# Mutating a nanobody against a MaoC dehydratase-like protein

The target was a MaoC dehydratase-like protein from Actinomycetes: MNPHRSAALPEAGTALPGREFVVSRSDLIRYAGASRDYNPIHWSDRIARRSGLPGVVAHGMLTMSLAVRTVTEWAGPEATVVDYRASFANPVVVPDDDGVTLSVTATVAEHLGEDRIRFRLSVRLGDSKVLTKSYVVIQLRRAS

The starting binder was a nanobody: EVQLVESGGGLVQAGGSLRLSCVASGIDVEDALLAWYRQPPGNERDWVATIFNEWIRYADSVKGRFTVSRDNAKNTLYLQMNSLEPEDTATYYCWDLDRRIWGQGTLVTVSS

A model of the two together, with the target as the first chain:
Amino acid sequence: MNPHRSAALPEAGTALPGREFVVSRSDLIRYAGASRDYNPIHWSDRIARRSGLPGVVAHGMLTMSLAVRTVTEWAGPEATVVDYRASFANPVVVPDDDGVTLSVTATVAEHLGEDRIRFRLSVRLGDSKVLTKSYVVIQLRRAS
Amino acid sequence: EVQLVESGGGLVQAGGSLRLSCVASGIDVEDALLAWYRQPPGNERDWVATIFNEWIRYADSVKGRFTVSRDNAKNTLYLQMNSLEPEDTATYYCWDLDRRIWGQGTLVTVSS
């Protein structure tokens, strides 16, 4: 069911409902297997620190996949991602404990016509910005 | 294919300055997780600095003397080295942490 059949589309400046995602070391192991990205910066504190990182970090693609869910779950199964750009301001450091919480907000940046909406994505780890200059363009189902 | 090519090494007197370049192809330096390493003669490669978009960190031994920057239009990563000391003598390498690709290196020799 398209959640927007009976309501006007959100205007520029409107934020979608925010989402929180917990990311733990177990999540990184699962993602490494699924993606076949076994780079040791995602599972070895020693190797991550030797590379100048504060510790084990989440895969960039995992963070991007979580961020875009904020929009795609709002848009529903008939919507399509037609463009997605992300840049990282800070790595997502995942301690060897219960994990960290990413806070994701998607804000309507502009309507592009033909049922396309650009969303600006914000991902934060506490007060630290994780994504910068990031957006996703969604193609909604055309009305007619 | 991703390739990293370092240049700008040479002989410099202690206290001097030098700027190294790492020209990338096959990736965009703007979005890449890149680092500078150095290998003193007869020793292991040591971490110097890492850059990830706006996130930059330096080894304690080079803080305040070395600066990492990039020129996205030229797809080039830079290492500005100031107040050079003989202990900075090494072959300097550019490294892509995600793809685990090294450049060929450029030799820096600092004489007393």

The site combined helices and loops around target residues Asn39 to His42, Arg50 to Pro54 and Ser87 to Pro91. The nanobody's CDR3 met Asn39, its framework lay against Arg50 and Ser51, and its CDR2 covered the Phe88 to Pro91 loop. Numbering is sequential along each chain and follows no antibody scheme.

Nothing was measured: every structure and outcome here was computed. Each candidate was built on the best design so far, called the working design, and compared with it.

## F52V

The binder's Phe52, in CDR2, rested against target Phe88, Asn90 and Pro91. Checked in silico, F52V looked like an upgrade and became the working design.

Valine only grazed target Phe88, Ala89 and Pro91, so the contacts do not explain the gain. The aromatic ring may have been too bulky here.

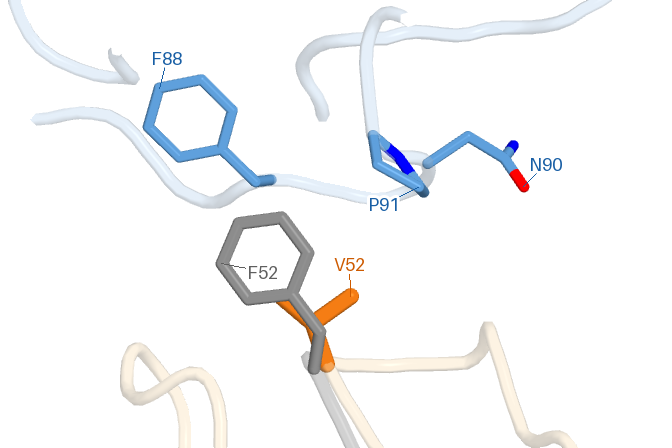
F52V beside target Phe88, Asn90 and Pro91, with the old side chain gray, the new one orange and target residues blue. Dashes in these pictures mark polar contacts in a single prediction; some don't hold up in repeat predictions, and the text doesn't count them.

## N53V

Next along CDR2, Asn53 hydrogen-bonded to the backbone of target Phe88 and nestled against Phe88 and Ala89. With N53V, the predicted complex was far weaker, and the mutation was dropped.

No reliable binding pose emerged. Valine's side chain cannot form hydrogen bonds, which probably cost the loop an anchor.

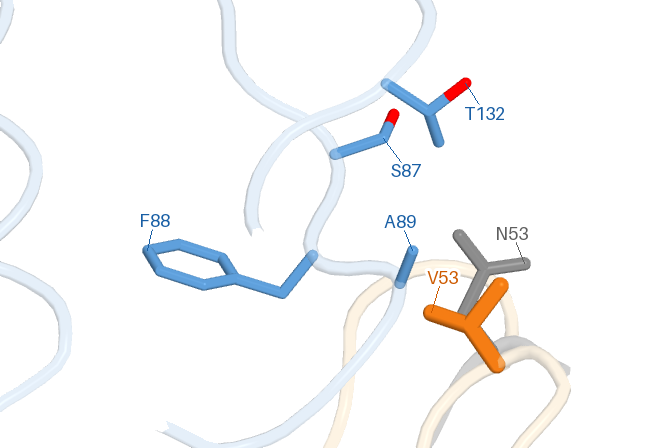
N53V with target Ser87, Phe88, Ala89 and Thr132.

## T50E

Thr50, also in CDR2, hydrogen-bonded to the backbone of target Ser51. The T50E candidate lost a great deal of predicted strength against the working design, so threonine stayed.

Its placement on the target was uncertain. Glutamate is longer, charged and unable to donate a hydrogen bond, likely a poor fit so close to the target backbone.

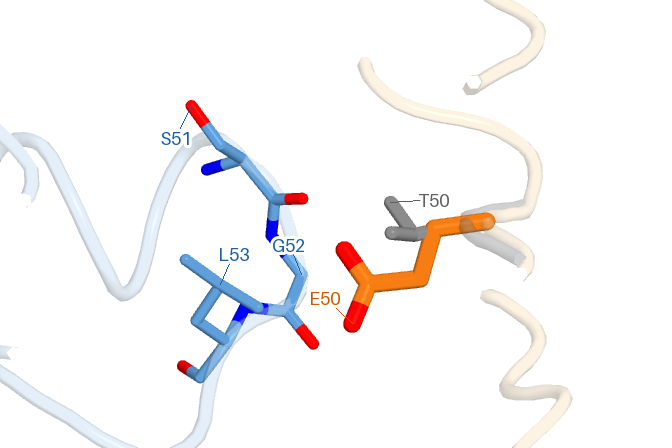
T50E, overlaid on the working design's pose, with target Ser51, Gly52 and Leu53.

## N53I

N53I put isoleucine in place of the asparagine that bonded to target Phe88 and touched Ala89. Modelled binding was severely impaired, and Asn53 was kept.

As with valine, no dependable pose was found. A larger hydrophobic side chain apparently could not make up for the missing amide.

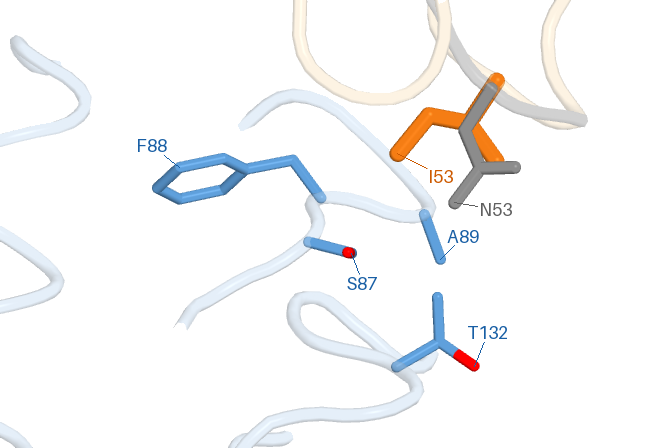
N53I alongside target Ser87, Phe88, Ala89 and Thr132.

## R100Q

In CDR3, Arg100 leaned on target Asn39. Set against the working design, R100Q was predicted to be about equivalent and was not adopted.

Glutamine made the same contact, suggesting that a fairly long polar side chain could serve without a positive charge.

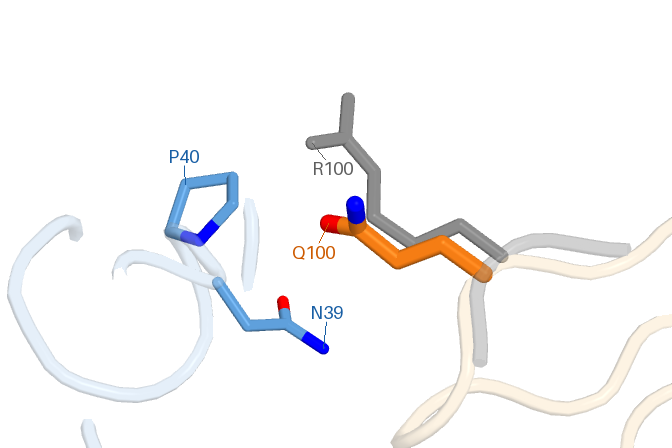
R100Q near target Asn39 and Pro40.

## L97T

Leu97, in CDR3, hydrogen-bonded through its backbone to target Asn39 and pressed against Ser51. In silico, L97T looked like a major downgrade and was set aside.

The candidate had no trustworthy pose. Threonine is shorter, more polar and branched next to the backbone, so it may have filled leucine's space poorly.

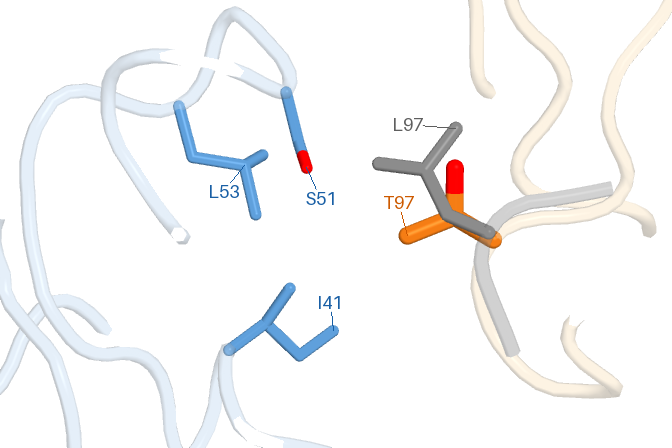
L97T among target Ile41, Ser51 and Leu53.

## D98G

Neighbouring Asp98 also used its backbone to hydrogen-bond to target Asn39. When D98G was introduced, the modelled complex was weaker, so aspartate remained.

Glycine kept that bond, leaving the loss unexplained by contacts. Perhaps the aspartate side chain helped hold CDR3 in shape.

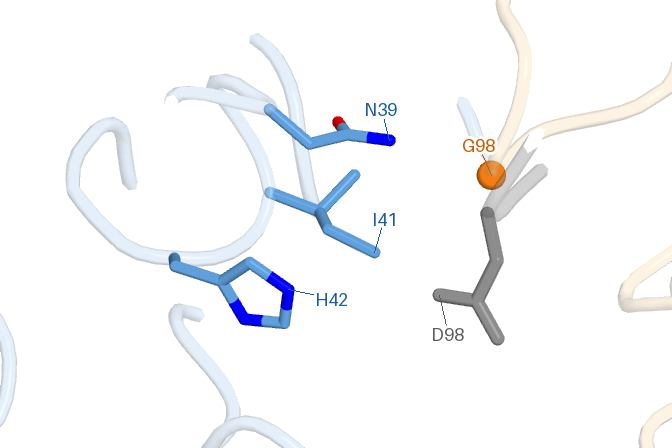
D98G with target Asn39, Ile41 and His42.

## R100A

R100A trimmed the binder's Arg100, which lay against target Asn39, to a methyl group. The predicted interaction lost much of its strength, and the working design stood.

The nanobody could not be placed with confidence. Since glutamine had been tolerated, alanine probably lacked the reach or polarity this position needed.

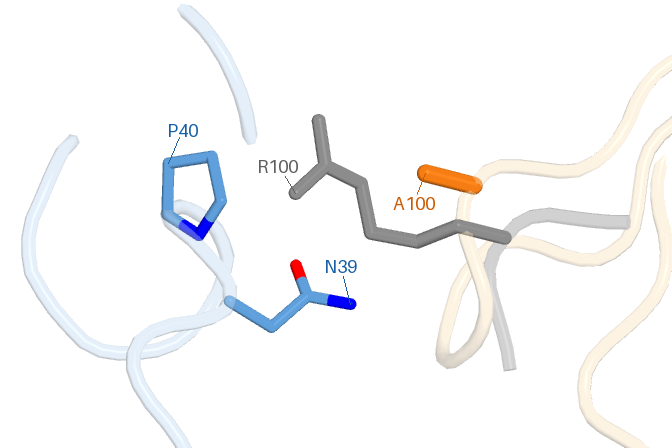
R100A next to target Asn39 and Pro40.

## N53D

N53D swapped the amide of Asn53, the binder's link to the target Phe88 backbone, for a carboxylate. In the model, this appeared to impair binding badly, and it was not carried forward.

No convincing pose resulted. Aspartate has nearly asparagine's shape but is charged and lacks its hydrogen bond donor. Together with valine and isoleucine, it suggested that Asn53 needed to donate to a backbone carbonyl.

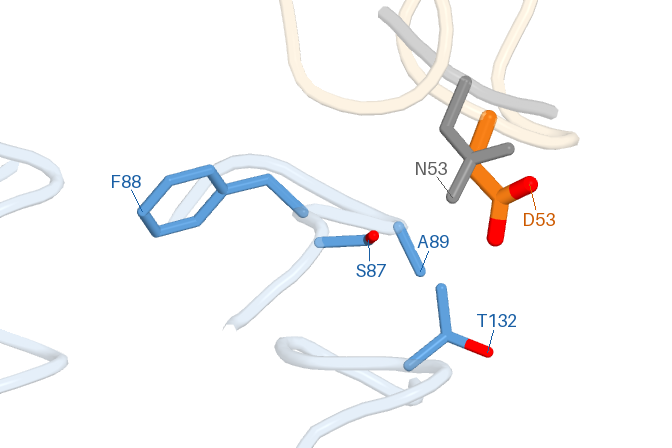
N53D with target Ser87, Phe88, Ala89 and Thr132.

## L33F

Leu33, in CDR1, only brushed target Ile41. Relative to the working design, L33F was predicted to be far worse and was discarded.

The pose became uncertain, which so faint a contact does little to explain. The ring may have crowded the interface or the nanobody's own loops.

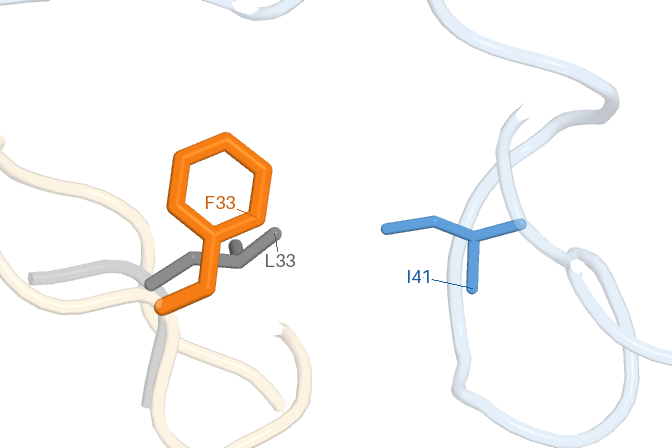
L33F near target Ile41.

## L97I

L97I replaced the CDR3 leucine, which bonded to target Asn39 and touched Ser51, with its isomer. It looked like a downgrade in silico, so Leu97 stayed.

Isoleucine preserved the backbone bond but sat against target Ile41 instead of Ser51. Like threonine, it branches next to the backbone, which may not suit this spot; its size and hydrophobicity perhaps made the loss milder.

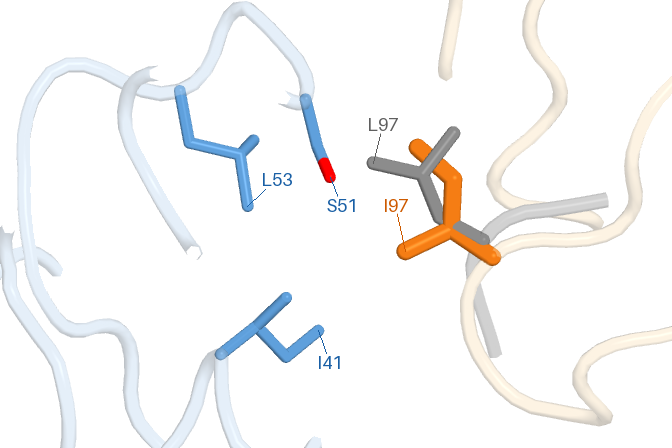
L97I among target Ile41, Ser51 and Leu53.

## D98S

D98S placed serine where the backbone of the binder's Asp98 bonded to target Asn39. The computed complex was weaker, and the mutation was left behind.

Serine made only glancing contact with Asn39, and the binder's Leu97 lost its packing on target Ser51. As with glycine, removing the carboxylate may have unsettled CDR3.

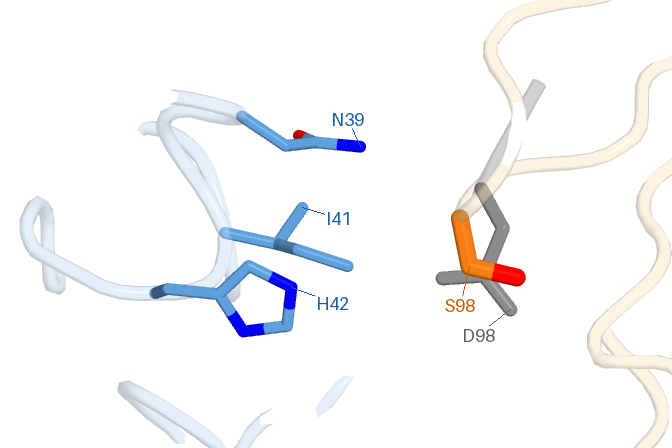
D98S beside target Asn39, Ile41 and His42.

## W55F

Trp55, in CDR2, lay against target Leu53, Pro54, Asn90 and Pro91. The W55F candidate gained greatly in predicted strength and became the working design, carrying Val52 with it.

Phenylalanine kept those contacts and added a backbone-to-backbone hydrogen bond with target Ala89. The binder's Glu54 also paired backbones with Ala89, packed against it and formed a salt bridge with target Lys129. The smaller ring probably let CDR2 settle closer while still covering the hydrophobic leucine and prolines.

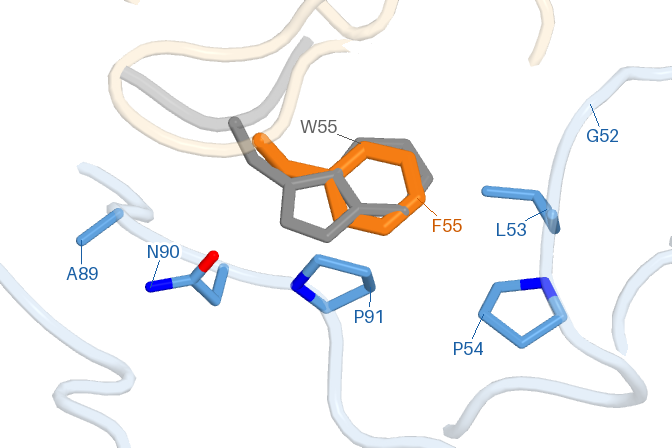
W55F with target Gly52, Leu53, Pro54, Ala89, Asn90 and Pro91.

## V52L

The binder's Val52 only skimmed target Phe88, Ala89 and Pro91. V52L appeared to enhance modelled binding and joined Phe55 in the working design.

Leucine packed against target Phe88, Asn90 and Pro91, as the original phenylalanine had. Framework Trp47 also regained its hydrogen bond to the target Ser51 backbone. Leucine plausibly offered more reach than valine without a rigid ring, though it was never compared directly with phenylalanine alongside Phe55.

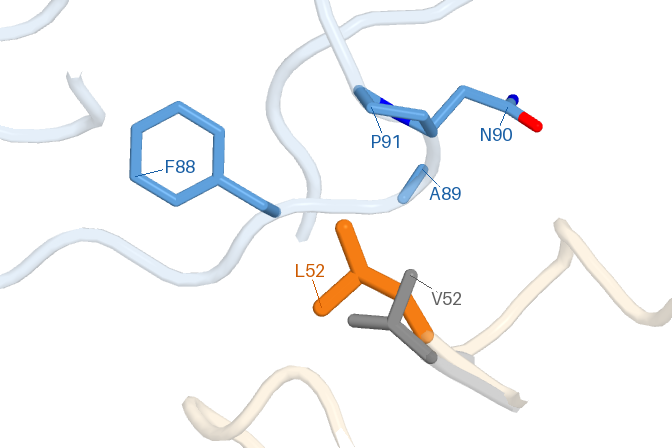
V52L beside target Phe88, Ala89, Asn90 and Pro91.

## N53Y

The binder's Asn53 still bonded to the target Phe88 backbone and touched Phe88 and Ala89. Compared with the working design, N53Y was predicted to be far worse and was not kept.

Tyrosine lay against target Ala89 and Thr132, without the bond to Phe88. The binder's Glu54 lost its Ala89 packing and Lys129 salt bridge, and Phe55 lost its backbone bond to Ala89. Tyrosine can donate a hydrogen bond, but its hydroxyl probably sat too far out, and its ring may have displaced the loop.

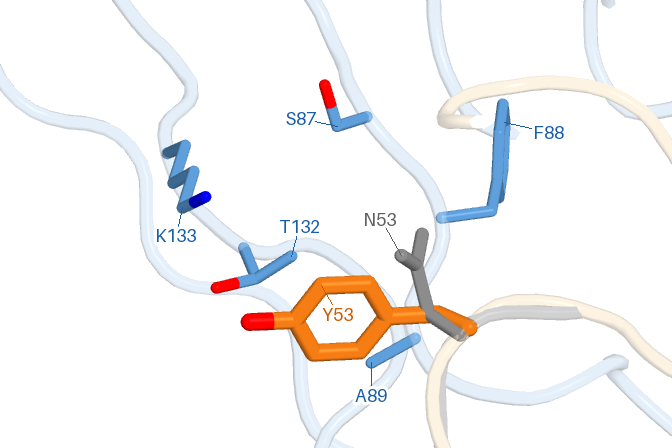
N53Y with target Ser87, Phe88, Ala89, Thr132 and Lys133.

## What the predictions favor at this site

The best design carried F52L + W55F: EVQLVESGGGLVQAGGSLRLSCVASGIDVEDALLAWYRQPPGNERDWVATILNEFIRYADSVKGRFTVSRDNAKNTLYLQMNSLEPEDTATYYCWDLDRRIWGQGTLVTVSS

It was predicted to bind far better than the starting nanobody, with a confidently modelled interface.

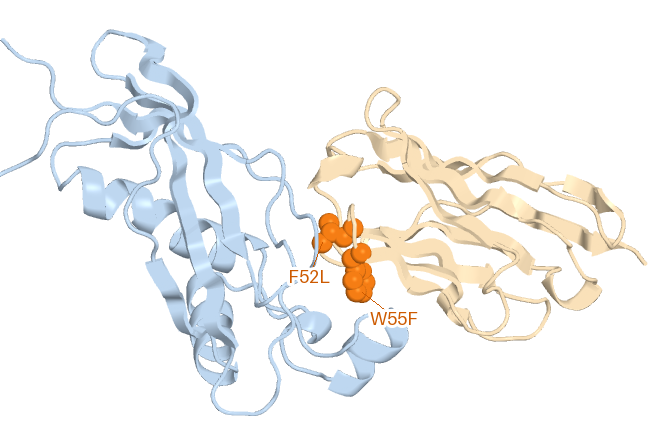
The final complex, with the target pale blue, the binder pale orange and the side chains that differ from the start as orange spheres.

Along the target's Phe88 to Pro91 loop, the predictions favored a close-fitting CDR2. That meant an aliphatic residue at binder position 52, best leucine, and phenylalanine over tryptophan at 55. Asn53 appeared essential as a short, neutral hydrogen bond donor, since hydrophobic, acidic and aromatic replacements all fared far worse. Binder Glu54 and Glu30 paired with target Lys129 and Lys133, although neither was tested by mutation.

Around target Ser51, binder Tyr37, Trp47 and Thr50 supplied hydrogen bonds, and only Thr50 was tested. Near target Asn39, the predictions favored Leu97, Asp98 and a long polar side chain at 100, either arginine or glutamine.

They argued against glutamate at binder position 50, phenylalanine at 33, branching next to the backbone at 97, and cutting back the side chains at 98 or 100. Overall, they favored keeping the polar anchors intact and tuning hydrophobic size so that CDR2 could pair with the target's backbone.